Designing a minibinder against GreA

How does a small protein hold on to a surface that mixes acidic side chains, greasy patches and polar loops? Each asks for different chemistry, and any polar group that loses its water needs a new partner. That is the problem at this site on GreA, a bacterial transcription elongation factor.

The target sequence: MSDKPAYLTRDGRARLEAELEELVTKGRKEIAERINAAKELGDISESGEYEDAKNQQAHLEGRIREIKSILARAQIIDEENGDNHEVRIGSRVTVRIDGEDGEETWTIVGSTEAKPSEGKISNESPIGSALLGKRPRQKVTVETPSGTMKLTIVDIQ

The starting design, a helical minibinder of 92 residues: PDYYAILEKMYNEEDNPMIKRQIKIAMQLYSQVMKGDKSKYDLIHKFLKRNKSRSLKLELTYIVDSPEGQALAELISVIDKIIAELEEKMAQ

Here is the predicted structure of the unmutated complex.
Amino acid sequence: MSDKPAYLTRDGRARLEAELEELVTKGRKEIAERINAAKELGDISESGEYEDAKNQQAHLEGRIREIKSILARAQIIDEENGDNHEVRIGSRVTVRIDGEDGEETWTIVGSTEAKPSEGKISNESPIGSALLGKRPRQKVTVETPSGTMKLTIVDIQ
Amino acid sequence: PDYYAILEKMYNEEDNPMIKRQIKIAMQLYSQVMKGDKSKYDLIHKFLKRNKSRSLKLELTYIVDSPEGQALAELISVIDKIIAELEEKMAQ
């Protein structure tokens, strides 16, 4: 159990509160609908769609718990030193992908440290290279051999 | 084309569990397309689009020339073909 405060700006707290509200209402509803839709395909207990929906539900609930913990320990500060102005190696970046609900978070690392399964993405990957040097609220287009994806940077830590 | 057999070979050769999961989902969705229950086509189509989107998100996180990046590009190519087949059936 951590006794340490979570230091937030007023804007940072407001963003976490808005995220929590969206996850608890819209996020839970959409996941429940996905689980129900997977059941309509039949043979659902072992199906990949059902398992994927349940995995996303666990991720959602984990994020909800994380935000609640941060907010319970929050202490408001008036400003932060500018260590989140641009994405750099070591940055933890949260984005919103166009056409999708919810947010994704990755940590940009060097290629030898990359573990995408743990959210640690290489600076040489399409997403890592596209995010480097970008700023909050900036729109980014990421291209791969298979297509493009547009996203907006929500937060840099 | 026998997309199920193609996907099954990809599944059996893949060691990355996140990629194997997406291949398995594509296999299961294509088996549903093959059953021909037209009442489920809209739902299957939605899940195929989600399968593609998730596979693309994974591809973004791997270096393009890596084995994982190449496997995901191949998977997405097959998913696109399955979507096109289903859309053709939905138009009939």

All structures and outcomes here are computed predictions and may not reflect real binding. Each variant is made from the current lead, the best design up to that point, and compared with it.

Does the R50S/L60A variant lose predicted affinity for GreA? No, it gains affinity in the model and becomes the current lead. Both positions are on the binder's third helix. Arg50 lay against the target's Arg34, positive beside positive, while serine makes no lasting contact. Ala60 gives up leucine's contacts with target Val142, Thr144 and Met149, but still touches Ile127 and keeps the backbone hydrogen bond to it. Less repulsion or less crowding could explain the gain.

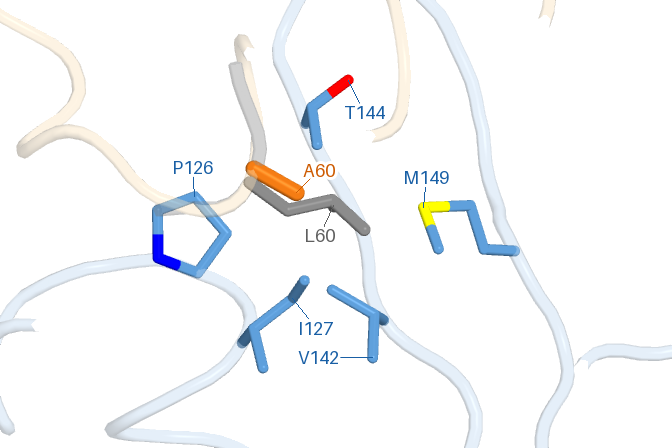
L60A, with the old side chain in gray, the new one in orange, and target residues including Ile127, Val142 and Met149 in blue. Here and below, any dashes link polar atoms that lie close in one sampled model; the discussion ignores those that don't recur across predictions.

True or false: relative to the current lead, L29E/E59H would favor binding. False; it is predicted to disfavor binding. On the binder's second helix, Leu29 only grazed the target, and its replacement puts a negative charge near GreA's Glu49. On the third helix, Glu59 hydrogen-bonded to target Thr144 and Ser146, whereas histidine keeps only the Ser146 bond. Either substitution could be costly.

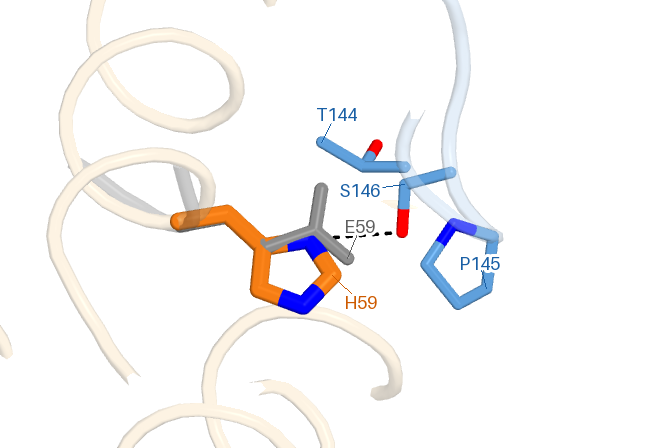
E59H beside target Thr144, Pro145 and Ser146.

Is E59W bad news for binding? Yes, predicted binding suffers. Tryptophan spreads across target Pro126, Glu143, Thr144 and Pro145, but makes neither of glutamate's hydrogen bonds. The binder's Lys52 and Asp80 pick up bonds to target Ser146, while its Leu56 and Val64 lose contacts with the same loop. A broad ring seems a poor trade for a carboxylate facing hydroxyl groups.

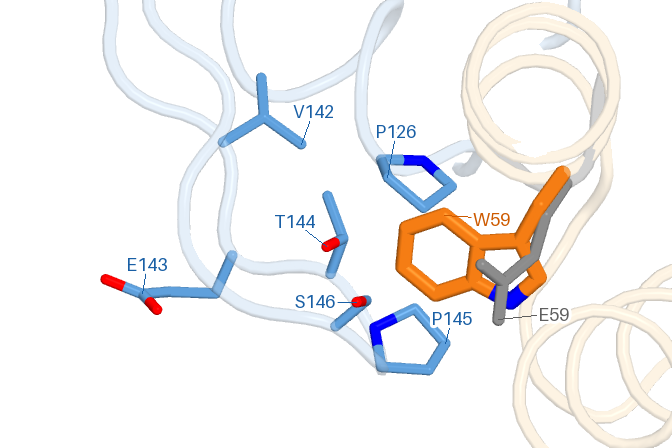
E59W with target Pro126 and the stretch from Val142 to Ser146.

Will L43M/E59Y let the binder engage GreA more strongly? No, far less strongly, according to the prediction. In the lead, Leu43 on the third helix rests against target Glu40 and Leu41, and Glu59 bonds to target Thr144 and Ser146. The variant cannot be placed reliably, so there are no new contacts to interpret. Another aromatic ring at 59 is a reasonable suspect, though methionine may contribute.

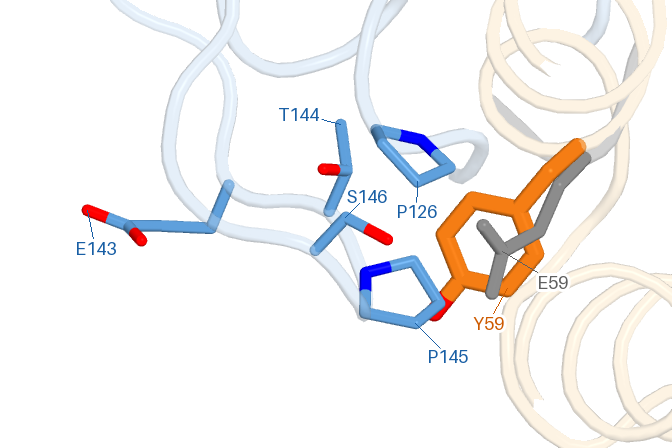
E59Y with target Pro126, Thr144 and Ser146.

Does the M18Y variant lose affinity? Yes, predicted affinity falls. Met18, on the binder's second helix, touches target Ser117, and so does tyrosine. The contacts don't explain the loss, although a rigid ring may fit less easily than a flexible chain.

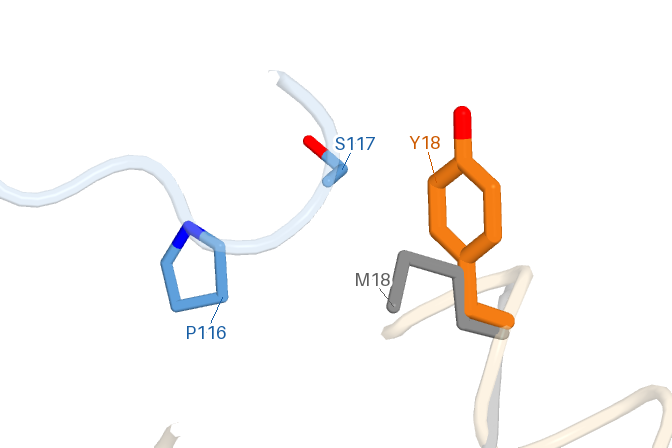
M18Y next to target Pro116 and Ser117.

True or false: L56T/Y62L would favor binding. False; it is expected to weaken binding greatly. Leu56, on the binder's third helix, reaches target Thr144, Ser146, Gly147 and Met149, while the shorter threonine reaches only Met149. In the following binder loop, Leu62 keeps tyrosine's contact with target Pro116. The binder's Glu59 and Ile63 also lose some packing. The thinner contact points toward position 56, but neither substitution is tested alone.

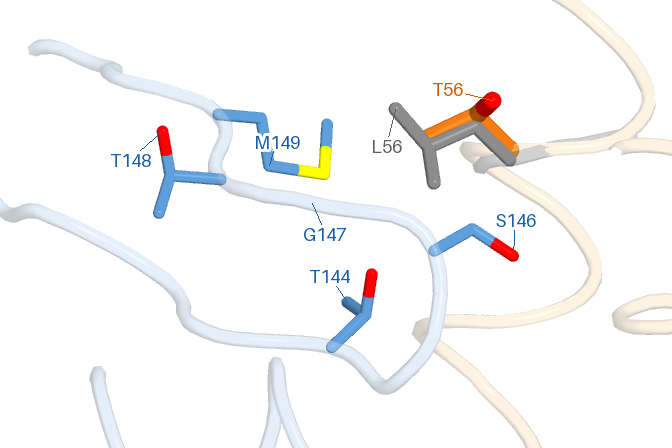
L56T facing the target stretch from Thr144 to Met149.

Is K24H/K35R bad news for binding? No, the prediction is neutral, and the lead stays. Both sit on the binder's second helix. Lys24 formed a salt bridge with target Glu51, whereas histidine just brushes Gly48, and position 35 has no stable contact either way. The bridge appears dispensable, as charge pairs competing with water often are.

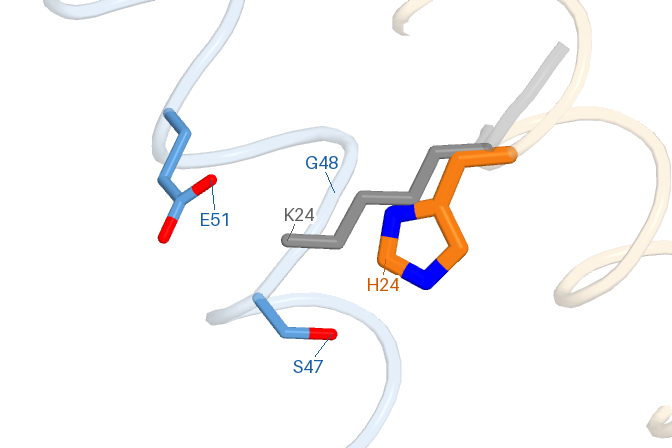
K24H near target Ser47, Gly48 and Glu51.

Will E59Q let the binder engage the target more strongly? No, less strongly in the model. Glutamine still hydrogen-bonds to target Thr144 and Ser146 and adds a bond to the Ser146 backbone, though it no longer nestles against Thr144. The binder's Gln28 also gains a bond to the target backbone. More hydrogen bonds need not mean a better design: glutamate's charge may make it the better partner for these hydroxyls.

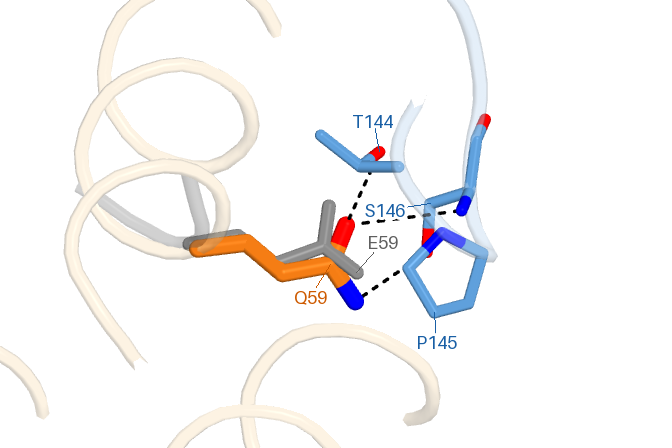
E59Q alongside target Thr144, Pro145 and Ser146.

Does the F47L variant lose affinity? No, predicted affinity is preserved, and the lead keeps its phenylalanine. From the binder's third helix, Phe47 covers target Ala37, Ala38, Leu41 and Glu49. Leucine lets go of the alanines but holds the rest, suggesting that a smaller hydrophobic side chain is enough here.

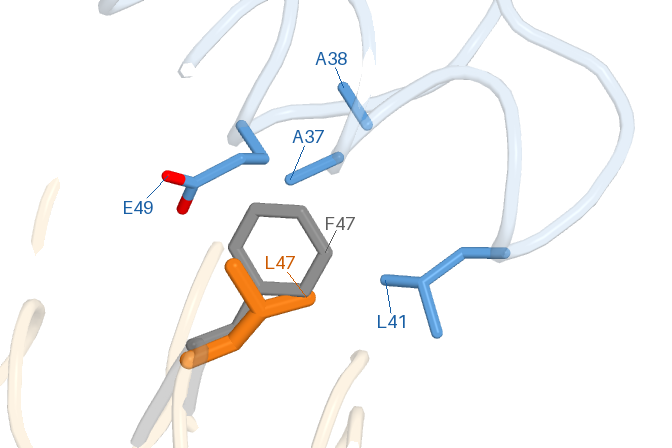
F47L with target Ala37, Ala38, Leu41 and Glu49.

True or false: L29Y would favor binding. True, by prediction, and this variant becomes the current lead. The binder's Leu29 scarcely reached target Leu41 and Glu49. Tyrosine settles against target Ile44 and Glu49 and hydrogen-bonds to the latter. Its longer reach and donor hydroxyl probably suit a spot where glutamate, tried earlier, met a like charge.

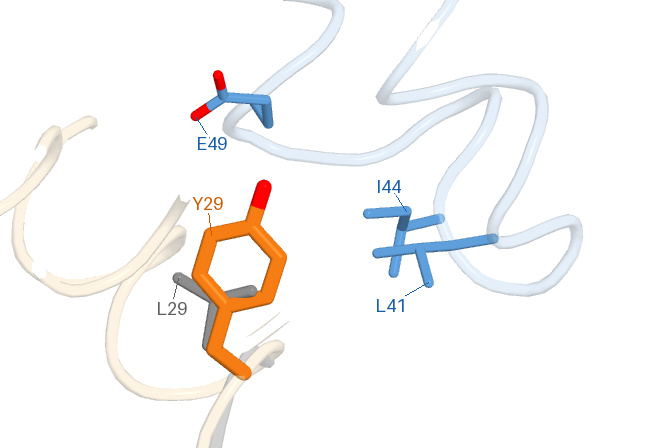
L29Y among target Leu41, Ile44 and Glu49.

Is K24N/K57I bad news for binding? No, good news: predicted binding rises, and both substitutions join the lead. Asn24 drops the salt bridge to target Glu51. On the third helix, Ile57 gives up lysine's bridges to target Glu100 and Glu104, stays against Ile97 and Trp106, and now touches Met149 and Glu100. The binder's Arg54 takes over those bridges, and its Ser53 bonds to Glu100. The likely benefit is a division of labor, with isoleucine covering the greasy patch and arginine meeting the acids.

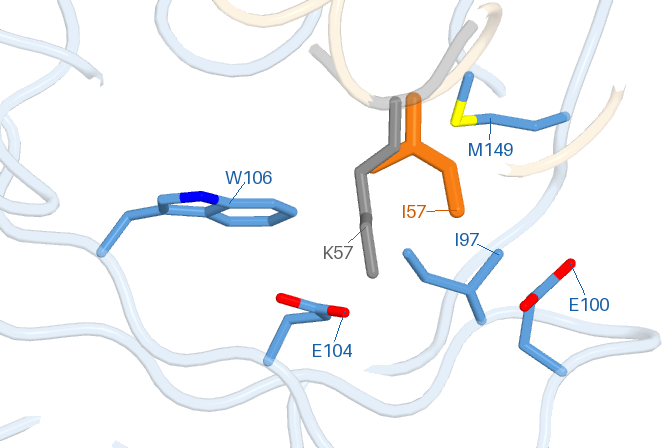
K57I with target Ile97, Glu100, Glu104, Trp106 and Met149.

Will M18E/N24K let the binder engage GreA more strongly? No, it is predicted to engage far less strongly. Glu18 adds a contact with target Pro116 and a hydrogen bond to Ser117, while Lys24, like asparagine, finds no regular partner. The binder shifts, gaining some contacts elsewhere but losing the links from its Ser53 and Arg54 to the target's acids. Since lysine served at 24 in earlier leads, Glu18 is the likelier cause.

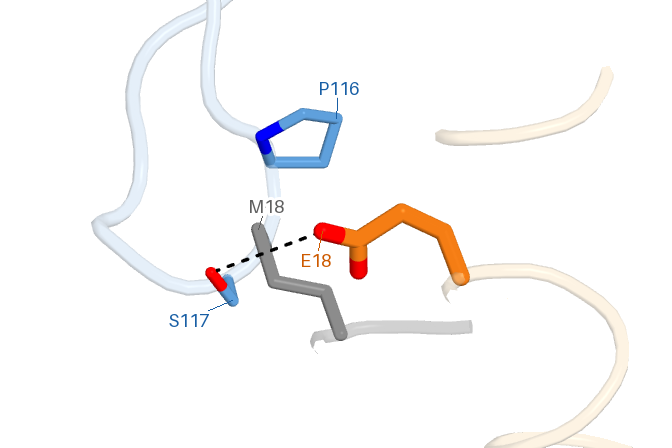
M18E beside target Pro116 and Ser117.

Does the A60H variant lose affinity? Yes, the predicted loss is large. Histidine keeps alanine's hold on target Ile127, reaches Val142, Thr144 and Met149, and even bonds to the Val142 backbone. But the binder's Leu56 loses contacts, and its Arg54 leaves target Glu100 and sits near the like-charged Arg34. Bulk at 60 seems to buy local contact at the expense of the wider fit.

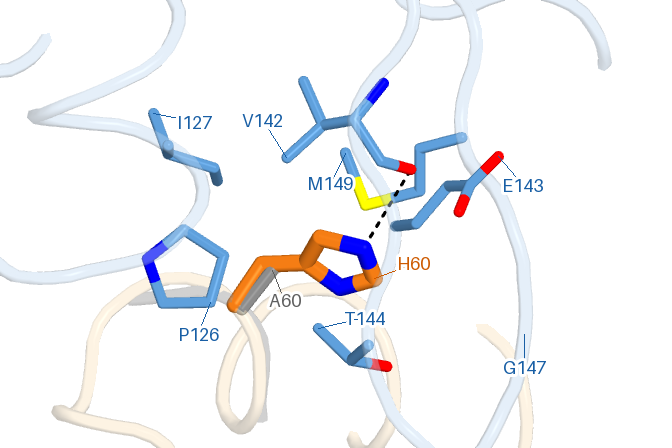
A60H with target residues including Ile127, Val142, Thr144 and Met149.

True or false: Q32G/A60E would favor binding. False; predicted binding is far worse. In the lead, Gln32 on the second helix has no lasting target contact, and Ala60 sits against target Ile127. The variant has no trustworthy bound arrangement, so explanations are tentative. Glutamate may force a charge into a tight, largely hydrophobic spot, and glycine may loosen the second helix.

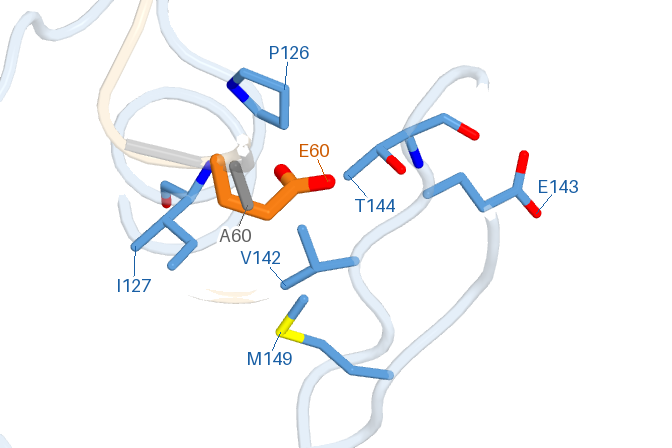
A60E laid onto the current lead's pose, near target Ile127, Val142, Glu143 and Met149.

Is N24R/V33A bad news for binding? No, computed binding is about the same, and the lead is unchanged. Arg24 skims target Gly48 where asparagine had no contact, and position 33, also on the binder's second helix, has no steady partner either way. Small packing gains at the binder's Ile25 and Phe47 bring no clear benefit.

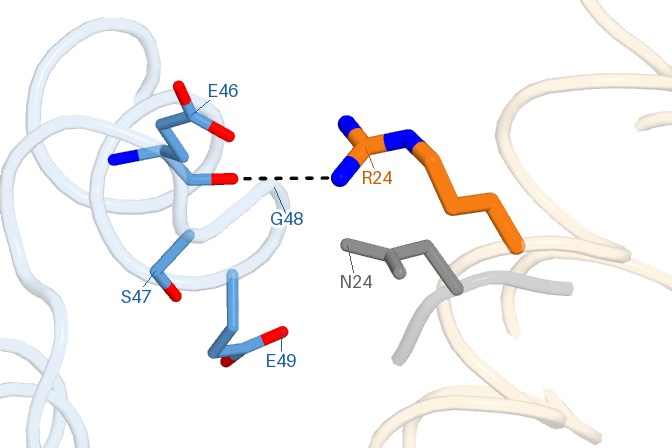
N24R near the target stretch from Glu46 to Glu49.

Will S50R/A60G let the binder engage the target more strongly? Yes, more strongly in the model, and both substitutions are kept. Unlike serine, Arg50 reaches the target: it again neighbors Arg34, but now also forms salt bridges with Glu49 and Asp101. Gly60 sheds alanine's packing against target Ile127 while keeping the backbone bond. The binder's second helix gains contacts, and its Leu56 and Ile57 lose some. Glycine may allow a seating in which arginine finds acidic partners, though their contributions can't be separated.

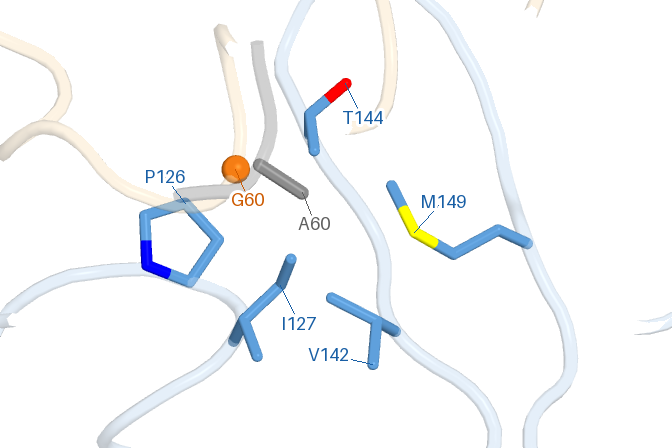
A60G with target Pro126, Ile127, Val142, Thr144 and Met149.

That variant is the best of the series, with a confidently modelled interface and far better predicted binding than the start. Position 50 is back to arginine, so the net change is K24N/L29Y/K57I/L60G.

The final sequence: PDYYAILEKMYNEEDNPMIKRQINIAMQYYSQVMKGDKSKYDLIHKFLKRNKSRSLILEGTYIVDSPEGQALAELISVIDKIIAELEEKMAQ

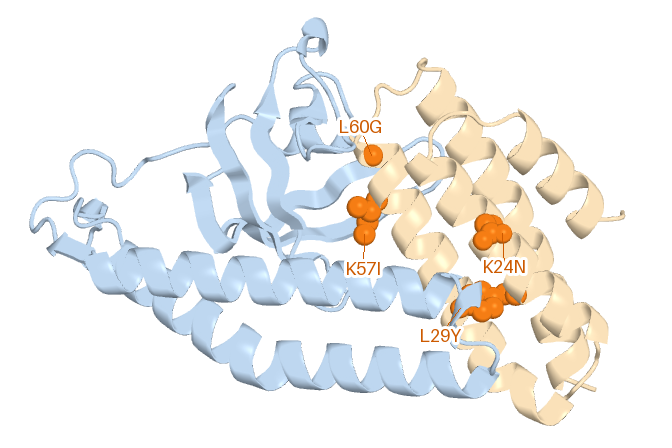
The whole final complex, with GreA in pale blue, the binder in pale orange, and side chains that differ from the start as orange spheres.

So what does GreA want from a binder? The predictions favor an interface carried by the binder's third helix, with glycine or alanine at 60, where the backbone bonds to target Ile127. They favor glutamate at 59 for target Thr144 and Ser146, probably leucine at 56, and isoleucine at 57 against target Ile97 and Trp106. The binder's Arg50 and Arg54 pair with nearby acids, while its Leu43 and either phenylalanine or leucine at 47 cover target Leu41. On the second helix, the preference is for tyrosine at 29, facing target Glu49, and methionine at 18, while position 24 appears tolerant.

The same predictions argue against bulk or charge at binder position 60, against replacing Glu59 even with glutamine, and against tyrosine at 18. Acids at 18 or 29 and a shorter side chain at 56 also look unfavorable, though that evidence comes only from paired substitutions.